Side-chain recognition between a nanobody and a Microbacteriaceae protein

The starting design is a 119-residue nanobody (VHH) modelled against a pyridoxamine 5'-phosphate oxidase N-terminal domain-containing protein from Microbacteriaceae. All structures and changes in binding described here are computed, not measured in the laboratory.

Target sequence, possibly a single domain of the protein: MTTADFSTLATETYVSVTTFRKSGEPVSTPVWVVAEGDRLLVTTAPSSGKVKRVRHTPRVEVTPCDMRGNISDGAVALPATAAIRDDEATLDAMDAALKKKYGAKYTAIRLAQKVRGTAGQSVALEIRL

Starting design: EVQLVESGGGLVQAGGSLRLFCAASGFVGKYSRPAWLRQAPGKRREWVALITGFGRAYYAKSVKDRFTISRDNAKNTVSLQMNSLKPEDTAIYFCAKSFRNNGEEQDSWGQGTQVTVSS

Here is the predicted structure of the unmutated complex.
Amino acid sequence: MTTADFSTLATETYVSVTTFRKSGEPVSTPVWVVAEGDRLLVTTAPSSGKVKRVRHTPRVEVTPCDMRGNISDGAVALPATAAIRDDEATLDAMDAALKKKYGAKYTAIRLAQKVRGTAGQSVALEIRL
Amino acid sequence: EVQLVESGGGLVQAGGSLRLFCAASGFVGKYSRPAWLRQAPGKRREWVALITGFGRAYYAKSVKDRFTISRDNAKNTVSLQMNSLKPEDTAIYFCAKSFRNNGEEQDSWGQGTQVTVSS
Repeated sequence: MTTADFSTLATETYVSVTTFRKSGEPVSTPVWVVAEGDRLLVTTAPSSGKVKRVRHTPRVEVTPCDMRGNISDGAVALPATAAIRDDEATLDAMDAALKKKYGAKYTAIRLAQKVRGTAGQSVALEIRL
Repeated sequence: EVQLVESGGGLVQAGGSLRLFCAASGFVGKYSRPAWLRQAPGKRREWVALITGFGRAYYAKSVKDRFTISRDNAKNTVSLQMNSLKPEDTAIYFCAKSFRNNGEEQDSWGQGTQVTVSS
């Protein structure tokens, strides 16, 4: 059972998501994360490397980290499966959860995206432990 | 400047084993992700293995379960144990130090050590 691992990841400000190139080479990036039901959601650009890699290799690893991606001693990389979601219901749920968890920081990012004309160009990386 | 020196290459029969070493001239921090790469004649350099500062190891599919990367923080060394060697493993092997922060940054690698696997 991964309920304790899910709760730990859901409360972290940042997690490091590791995706894999076709060669197997790992690529790790720090991201915000929210819990929605029994899944974790990560907002990302549809053109991001994470999305490209998940499309061919849905296996990922998730580890708590700081905002720079630095991982604490003893942190364990947790195996997971990722899928790309762009349906309105998932995006709306993710938006609501991000507003609740990150508040003004998230609202500021959404405003900046709207000013730049990039609002609505996000997809959800759906992560299941 | 961190300098990387590979050693331990040589000629070995197919099915044999060889252990490569990489010595660093400077501090290898917990955020560095040392790697082994290899380049066969006429081929592109390819990634072989990578180990994080906390010991999580990753391998290319072609070497998984045959090769083991490890690090010795006390000696500032990284090693690659290569078992069940095949002629296809023949290449110059390079140690690399990389720091990856939301990207695919390449760092530096040494001059390499030749591994030749005879049939």

Numbering runs sequentially along each chain and follows no antibody scheme. The binder sits across a patch of target strands and an adjoining loop. On the strands, its CDR2 residue Tyr58 lies against target Phe20, Pro26 and Glu61 and hydrogen-bonds to that glutamate, which also forms a salt bridge with binder Arg56. Framework Trp47 covers target Gly24, Glu25 and Pro26. In CDR3, Arg100 pairs with target Glu25 but lies near the positive charge of target Arg21. Along the loop, CDR1 Tyr31 meets target Asn70, and CDR2 Phe54 rests on target Ile71, Ser72 and Asp73.

1. Predicted binding of the target improves after F54W in CDR2. The phenylalanine lies along target Ile71, Ser72 and Asp73, whereas the tryptophan keeps only Ile71. An indole offers a broad nonpolar face to an isoleucine, but these contacts alone do not explain the gain. The variant becomes the running best.

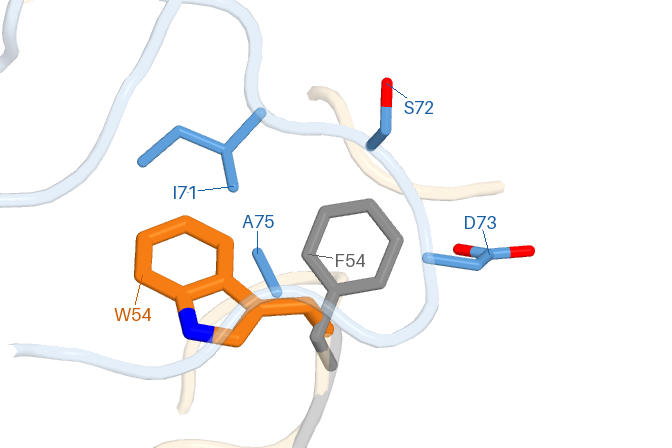
F54W beside target Ile71, Ser72, Asp73 and Ala75, with the old side chain in gray, the new one in orange and target residues in blue. The close-ups each come from a single predicted structure, whose polar contacts are dashed; only those that persist from model to model count as bonds in the text.

2. Think of K30F, in CDR1, as a downgrade to predicted binding. The lysine only grazes target Ile71, Ser72 and Asp73, while the phenylalanine settles against Asp73. A nonpolar ring is plausibly a poorer neighbour for a carboxylate than a flexible, positively charged chain. The binder keeps Lys30.

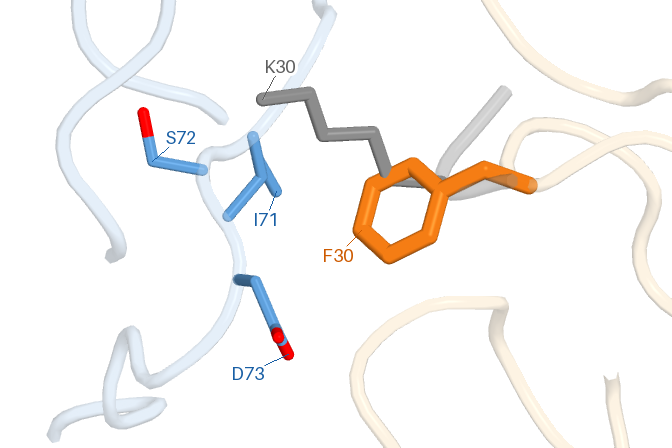
K30F beside target Ile71, Ser72 and Asp73.

3. The Y58V variant, altered in CDR2, is predicted to bind the target far worse. Tyrosine supplies both a ring against target Phe20 and Pro26 and a hydrogen bond to target Glu61. With valine, the binder cannot be placed reliably, so there are no new contacts to read. A short, branched side chain presumably lacks both the reach and the polar tip for this site. Tyr58 stays.

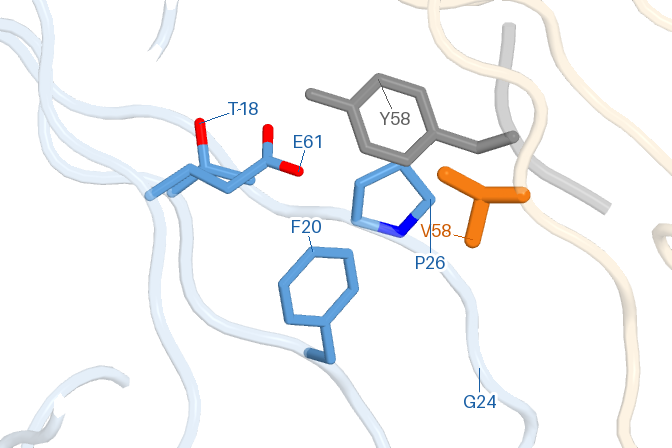
Y58V with target Thr18, Phe20, Gly24, Pro26 and Glu61.

4. With the running best as the baseline, R33V in CDR1 and N102T in CDR3 together sharply lower predicted affinity. Beforehand, binder Arg33 brushes target Pro26 and Ser28, and binder Asn102 just reaches the same serine. Afterwards, the arrangement of the complex is uncertain. Such light contacts do not explain so large a loss, and neither substitution can be blamed separately. Both are discarded.

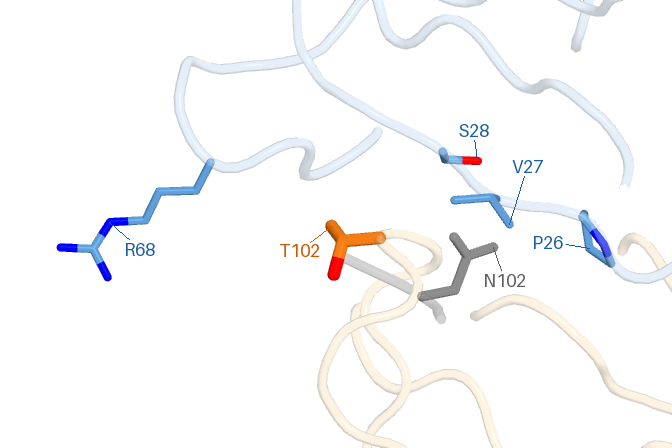
N102T with target Pro26, Val27, Ser28 and Arg68.

5. For the binder in the modelled complex, F99S in CDR3 is an affinity-enhancing change. Neither the phenylalanine nor the serine touches the target consistently, so direct contacts offer no explanation. A small polar residue may let CDR3 settle differently, though that is conjecture. Ser99 joins Trp54 in the running best.

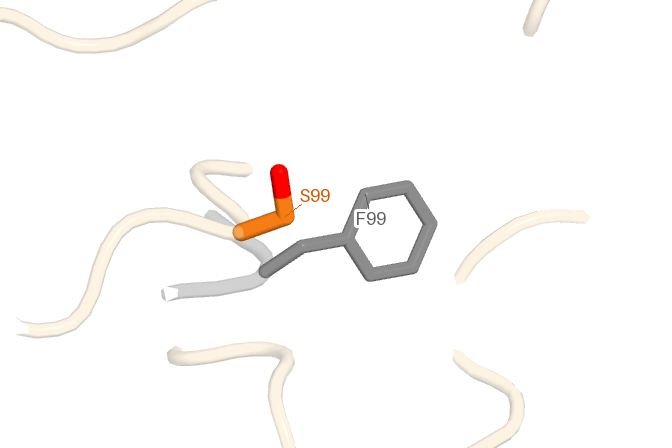
F99S, with no target residue near enough to be drawn.

6. Judged against the running best, a variant with W54F and R56T, both in CDR2, has a far looser predicted hold on the target. Trp54, which by now lies against target Ile71 and Ala75, gives way to a phenylalanine on target Ile71, Ser72 and Asp73. The salt bridge from Arg56 to target Glu61 disappears, and the short, neutral threonine makes no lasting contact in its place. Losing the charge pair is a plausible cost, but this trial does not separate the substitutions. Neither is kept.

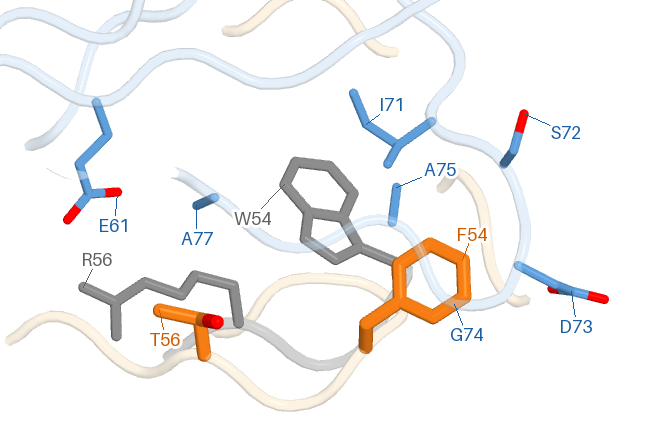
W54F and R56T with target Glu61, Ile71, Ser72, Asp73, Ala75 and Ala77.

7. After P34M in CDR1 and S98R in CDR3, predicted binding improves. Binder position 34 makes no persistent contact as either proline or methionine. Ser98 makes none either, but the longer, positively charged Arg98 reaches target Glu25 and forms a salt bridge. That pairing is the visible candidate for the gain, although an indirect contribution from the methionine cannot be excluded. Both substitutions are carried forward.

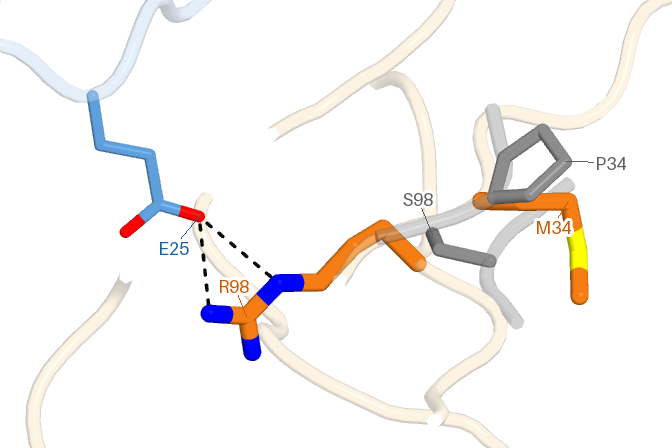
S98R and P34M with target Glu25.

8. W54F combined with R98I amounts to a large downgrade to computed binding. At binder position 54, contact with target Ile71, Ala75 and Ala77 is exchanged for contact with Asp73. At position 98, the uncharged isoleucine gives up the salt bridge to target Glu25 and finds no other partner. Binder Arg56 meanwhile comes to rest on target Ala77. The result fits a useful role for the bridge, without isolating it from the change of ring. The running best stands.

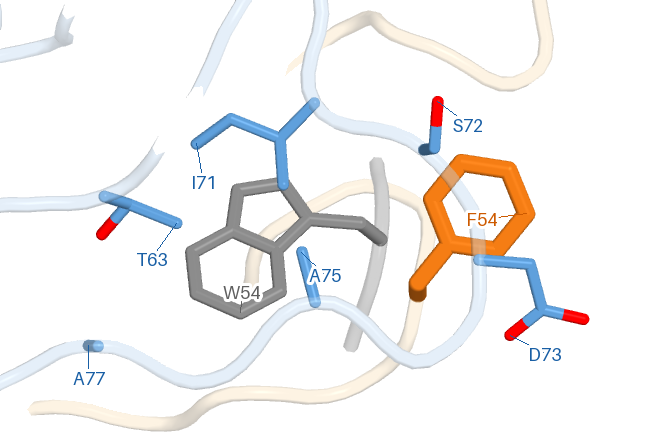
W54F with target Thr63, Ile71, Ser72, Asp73, Ala75 and Ala77.

9. The G53H variant, altered in CDR2, is expected to bind about as well as the running best. Glycine scarcely reaches target Asp73, whereas histidine hydrogen-bonds to it and to the backbone of target Ile71. Elsewhere, binder Glu104 gains a salt bridge to target Arg21, and binder Trp47 loses its contact with target Ser23. New polar bonds must repay the cost of shedding water, which may be why they bring no net benefit here. Gly53 is retained.

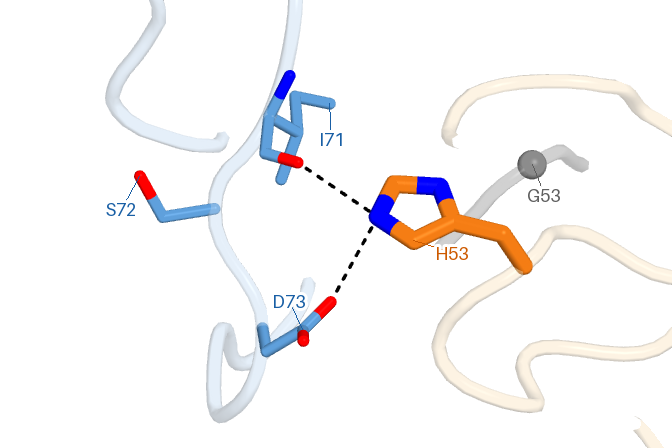
G53H beside target Ile71, Ser72 and Asp73.

10. Relative to the running best, Y58Q greatly lowers predicted affinity for the target. The tyrosine's seat on target Phe20, Pro26 and Glu61 gives way to a complex with no dependable geometry. Glutamine could in principle donate a hydrogen bond to the glutamate, so the loss suggests that a polar group without the aromatic ring is insufficient. The substitution is dropped.

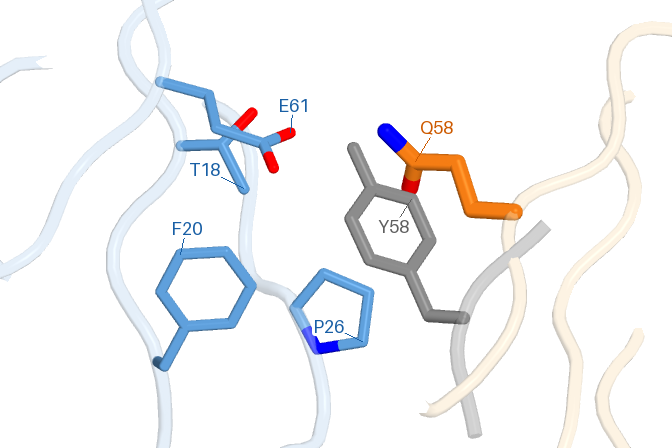
Y58Q with target Thr18, Phe20, Pro26 and Glu61.

11. In the modelled complex, W54Y is an affinity-neutral change. Tryptophan spans target Ile71, Ala75 and Ala77, and tyrosine keeps Ile71 and Ala75. The smaller ring appears to cover enough of this nonpolar part of the loop, with the reach to Ala77 adding little. The running best keeps Trp54.

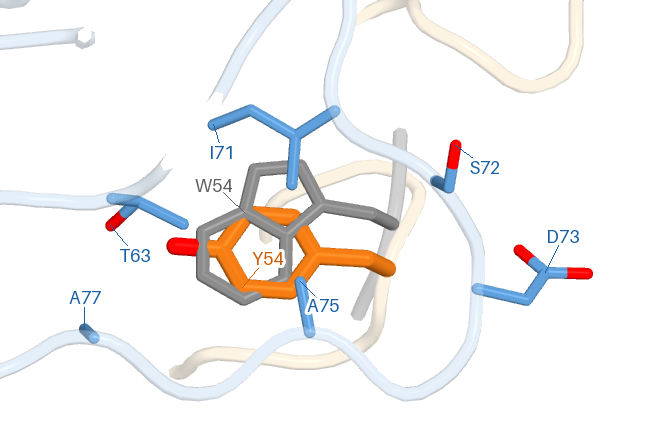
W54Y with target Thr63, Ile71, Ser72, Asp73, Ala75 and Ala77.

12. Compared with the running best, the Y58H variant's predicted hold on the target is far looser. Where tyrosine engages target Phe20, Pro26 and Glu61, histidine leaves the binder's placement unresolved. Histidine is aromatic and can form hydrogen bonds, but it is shorter and more polar, and it may be unable to cover the nonpolar patch while reaching the glutamate. Tyr58 remains.

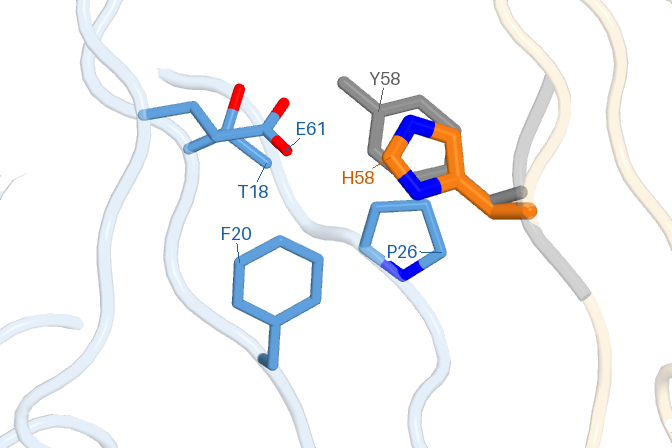
Y58H with target Thr18, Phe20, Pro26 and Glu61.

13. Computed binding of the target improves after Q106Y in CDR3. The glutamine has no regular partner on the target, while the tyrosine lies against target Glu25 and hydrogen-bonds to it. Further hydrogen bonds appear from binder Arg98 to the backbone of target Pro26, and between the backbone of binder Glu104 and target Arg21. The ring and hydroxyl seem to suit the glutamate's aliphatic stem and charged tip, and may help seat CDR3 along the strands. Tyr106 enters the running best.

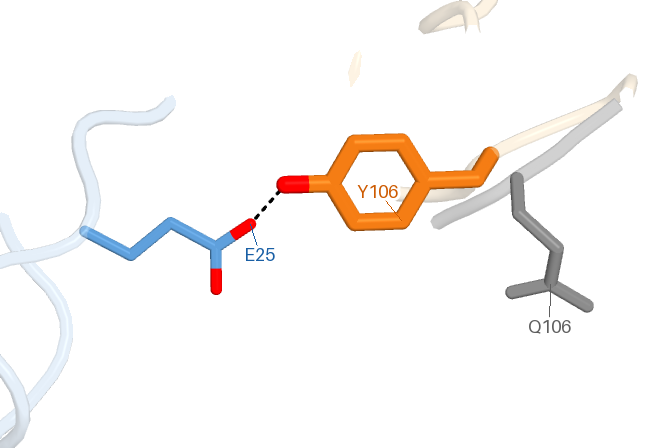
Q106Y beside target Glu25.

14. Think of Y58M as a severe downgrade to predicted binding. Methionine still touches target Pro26, but the tyrosine's contacts with target Phe20 and Glu61 are gone, including the hydrogen bond. A flexible hydrophobic chain apparently does only part of the tyrosine's work. The substitution is not kept.

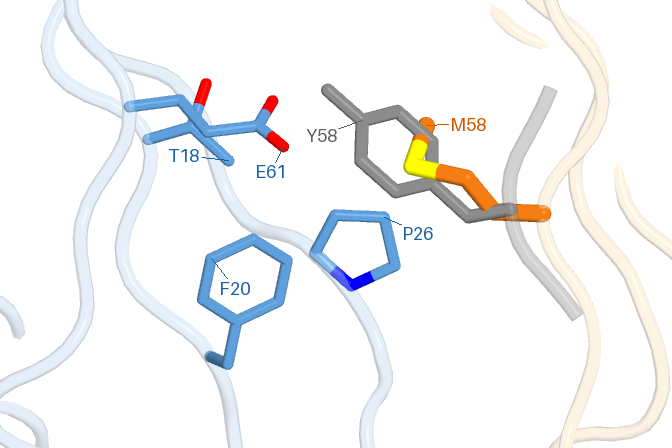
Y58M with target Thr18, Phe20, Pro26 and Glu61.

15. The Y58K variant is expected to bind the target far worse. It yields no trustworthy arrangement to compare with the tyrosine's contacts at target Phe20, Pro26 and Glu61. A positive charge might seem suited to the glutamate, but binder Arg56 already provides one, and lysine has no flat face for the nonpolar residues, which may account for the loss. The running best is unchanged.

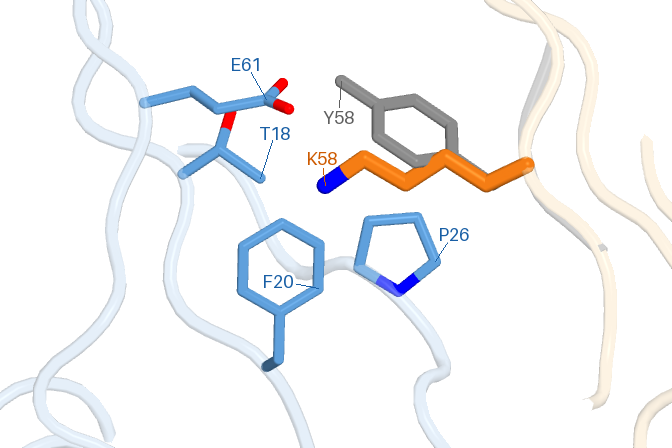
Y58K, laid onto the earlier design's pose, with target Thr18, Phe20, Pro26 and Glu61.

16. Taking the running best as the reference, W54F alone keeps predicted affinity at about baseline. Tryptophan here touches target Thr63, Ile71, Ala75, Val76 and Ala77, while phenylalanine lies on target Ser72 and Asp73. The wider footprint brings no clear advantage, so the benefit of tryptophan in trial 1 seems to depend on the rest of the binder. The result also points to R56T and R98I as the likelier causes of the losses in trials 6 and 8, although those backgrounds differ from this one. Trp54 stays.

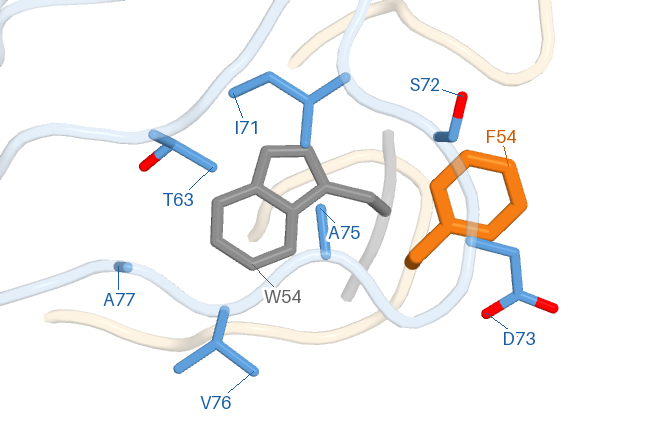
W54F with target Thr63, Ile71, Ser72, Asp73, Ala75, Val76 and Ala77.

The best design overall is that of trial 13, carrying P34M, F54W, S98R, F99S and Q106Y. It is predicted to bind far better than the start, and its interface is modelled with confidence.

Final design: EVQLVESGGGLVQAGGSLRLFCAASGFVGKYSRMAWLRQAPGKRREWVALITGWGRAYYAKSVKDRFTISRDNAKNTVSLQMNSLKPEDTAIYFCAKRSRNNGEEYDSWGQGTQVTVSS

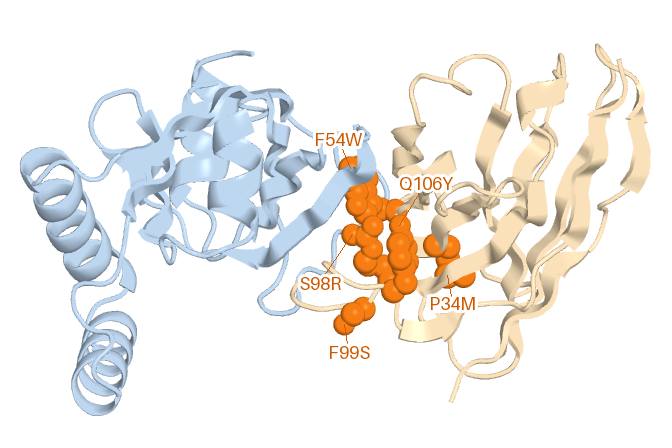
The whole final complex, with the target in pale blue, the binder in pale orange and the side chains that differ from the start as orange spheres.

Against this target, the predictions most clearly favor tyrosine at binder position 58, with its ring on target Phe20 and Pro26 and a hydrogen bond to target Glu61. They also favor giving each of the site's glutamates an arginine and a tyrosine: binder Arg56 and Tyr58 for target Glu61, and binder Arg98 and Tyr106 for target Glu25. The evidence for the arginines comes only from paired substitutions. Binder position 54 is more permissive, with tryptophan, tyrosine and phenylalanine all serving against the target loop in the later designs. Serine is preferred to phenylalanine at position 99 for reasons the contacts do not show. Binder Tyr31, Trp47, Leu50, Asn101 and Glu104 also contact the target in the final model, but their importance is untested.

The predictions disfavor replacing binder Tyr58 with valine, glutamine, histidine, methionine or lysine, placing phenylalanine at position 30, and combining R33V with N102T. They also argue against giving up the salt bridges to target Glu25 and Glu61, and against assuming that extra contacts with the target loop will strengthen binding.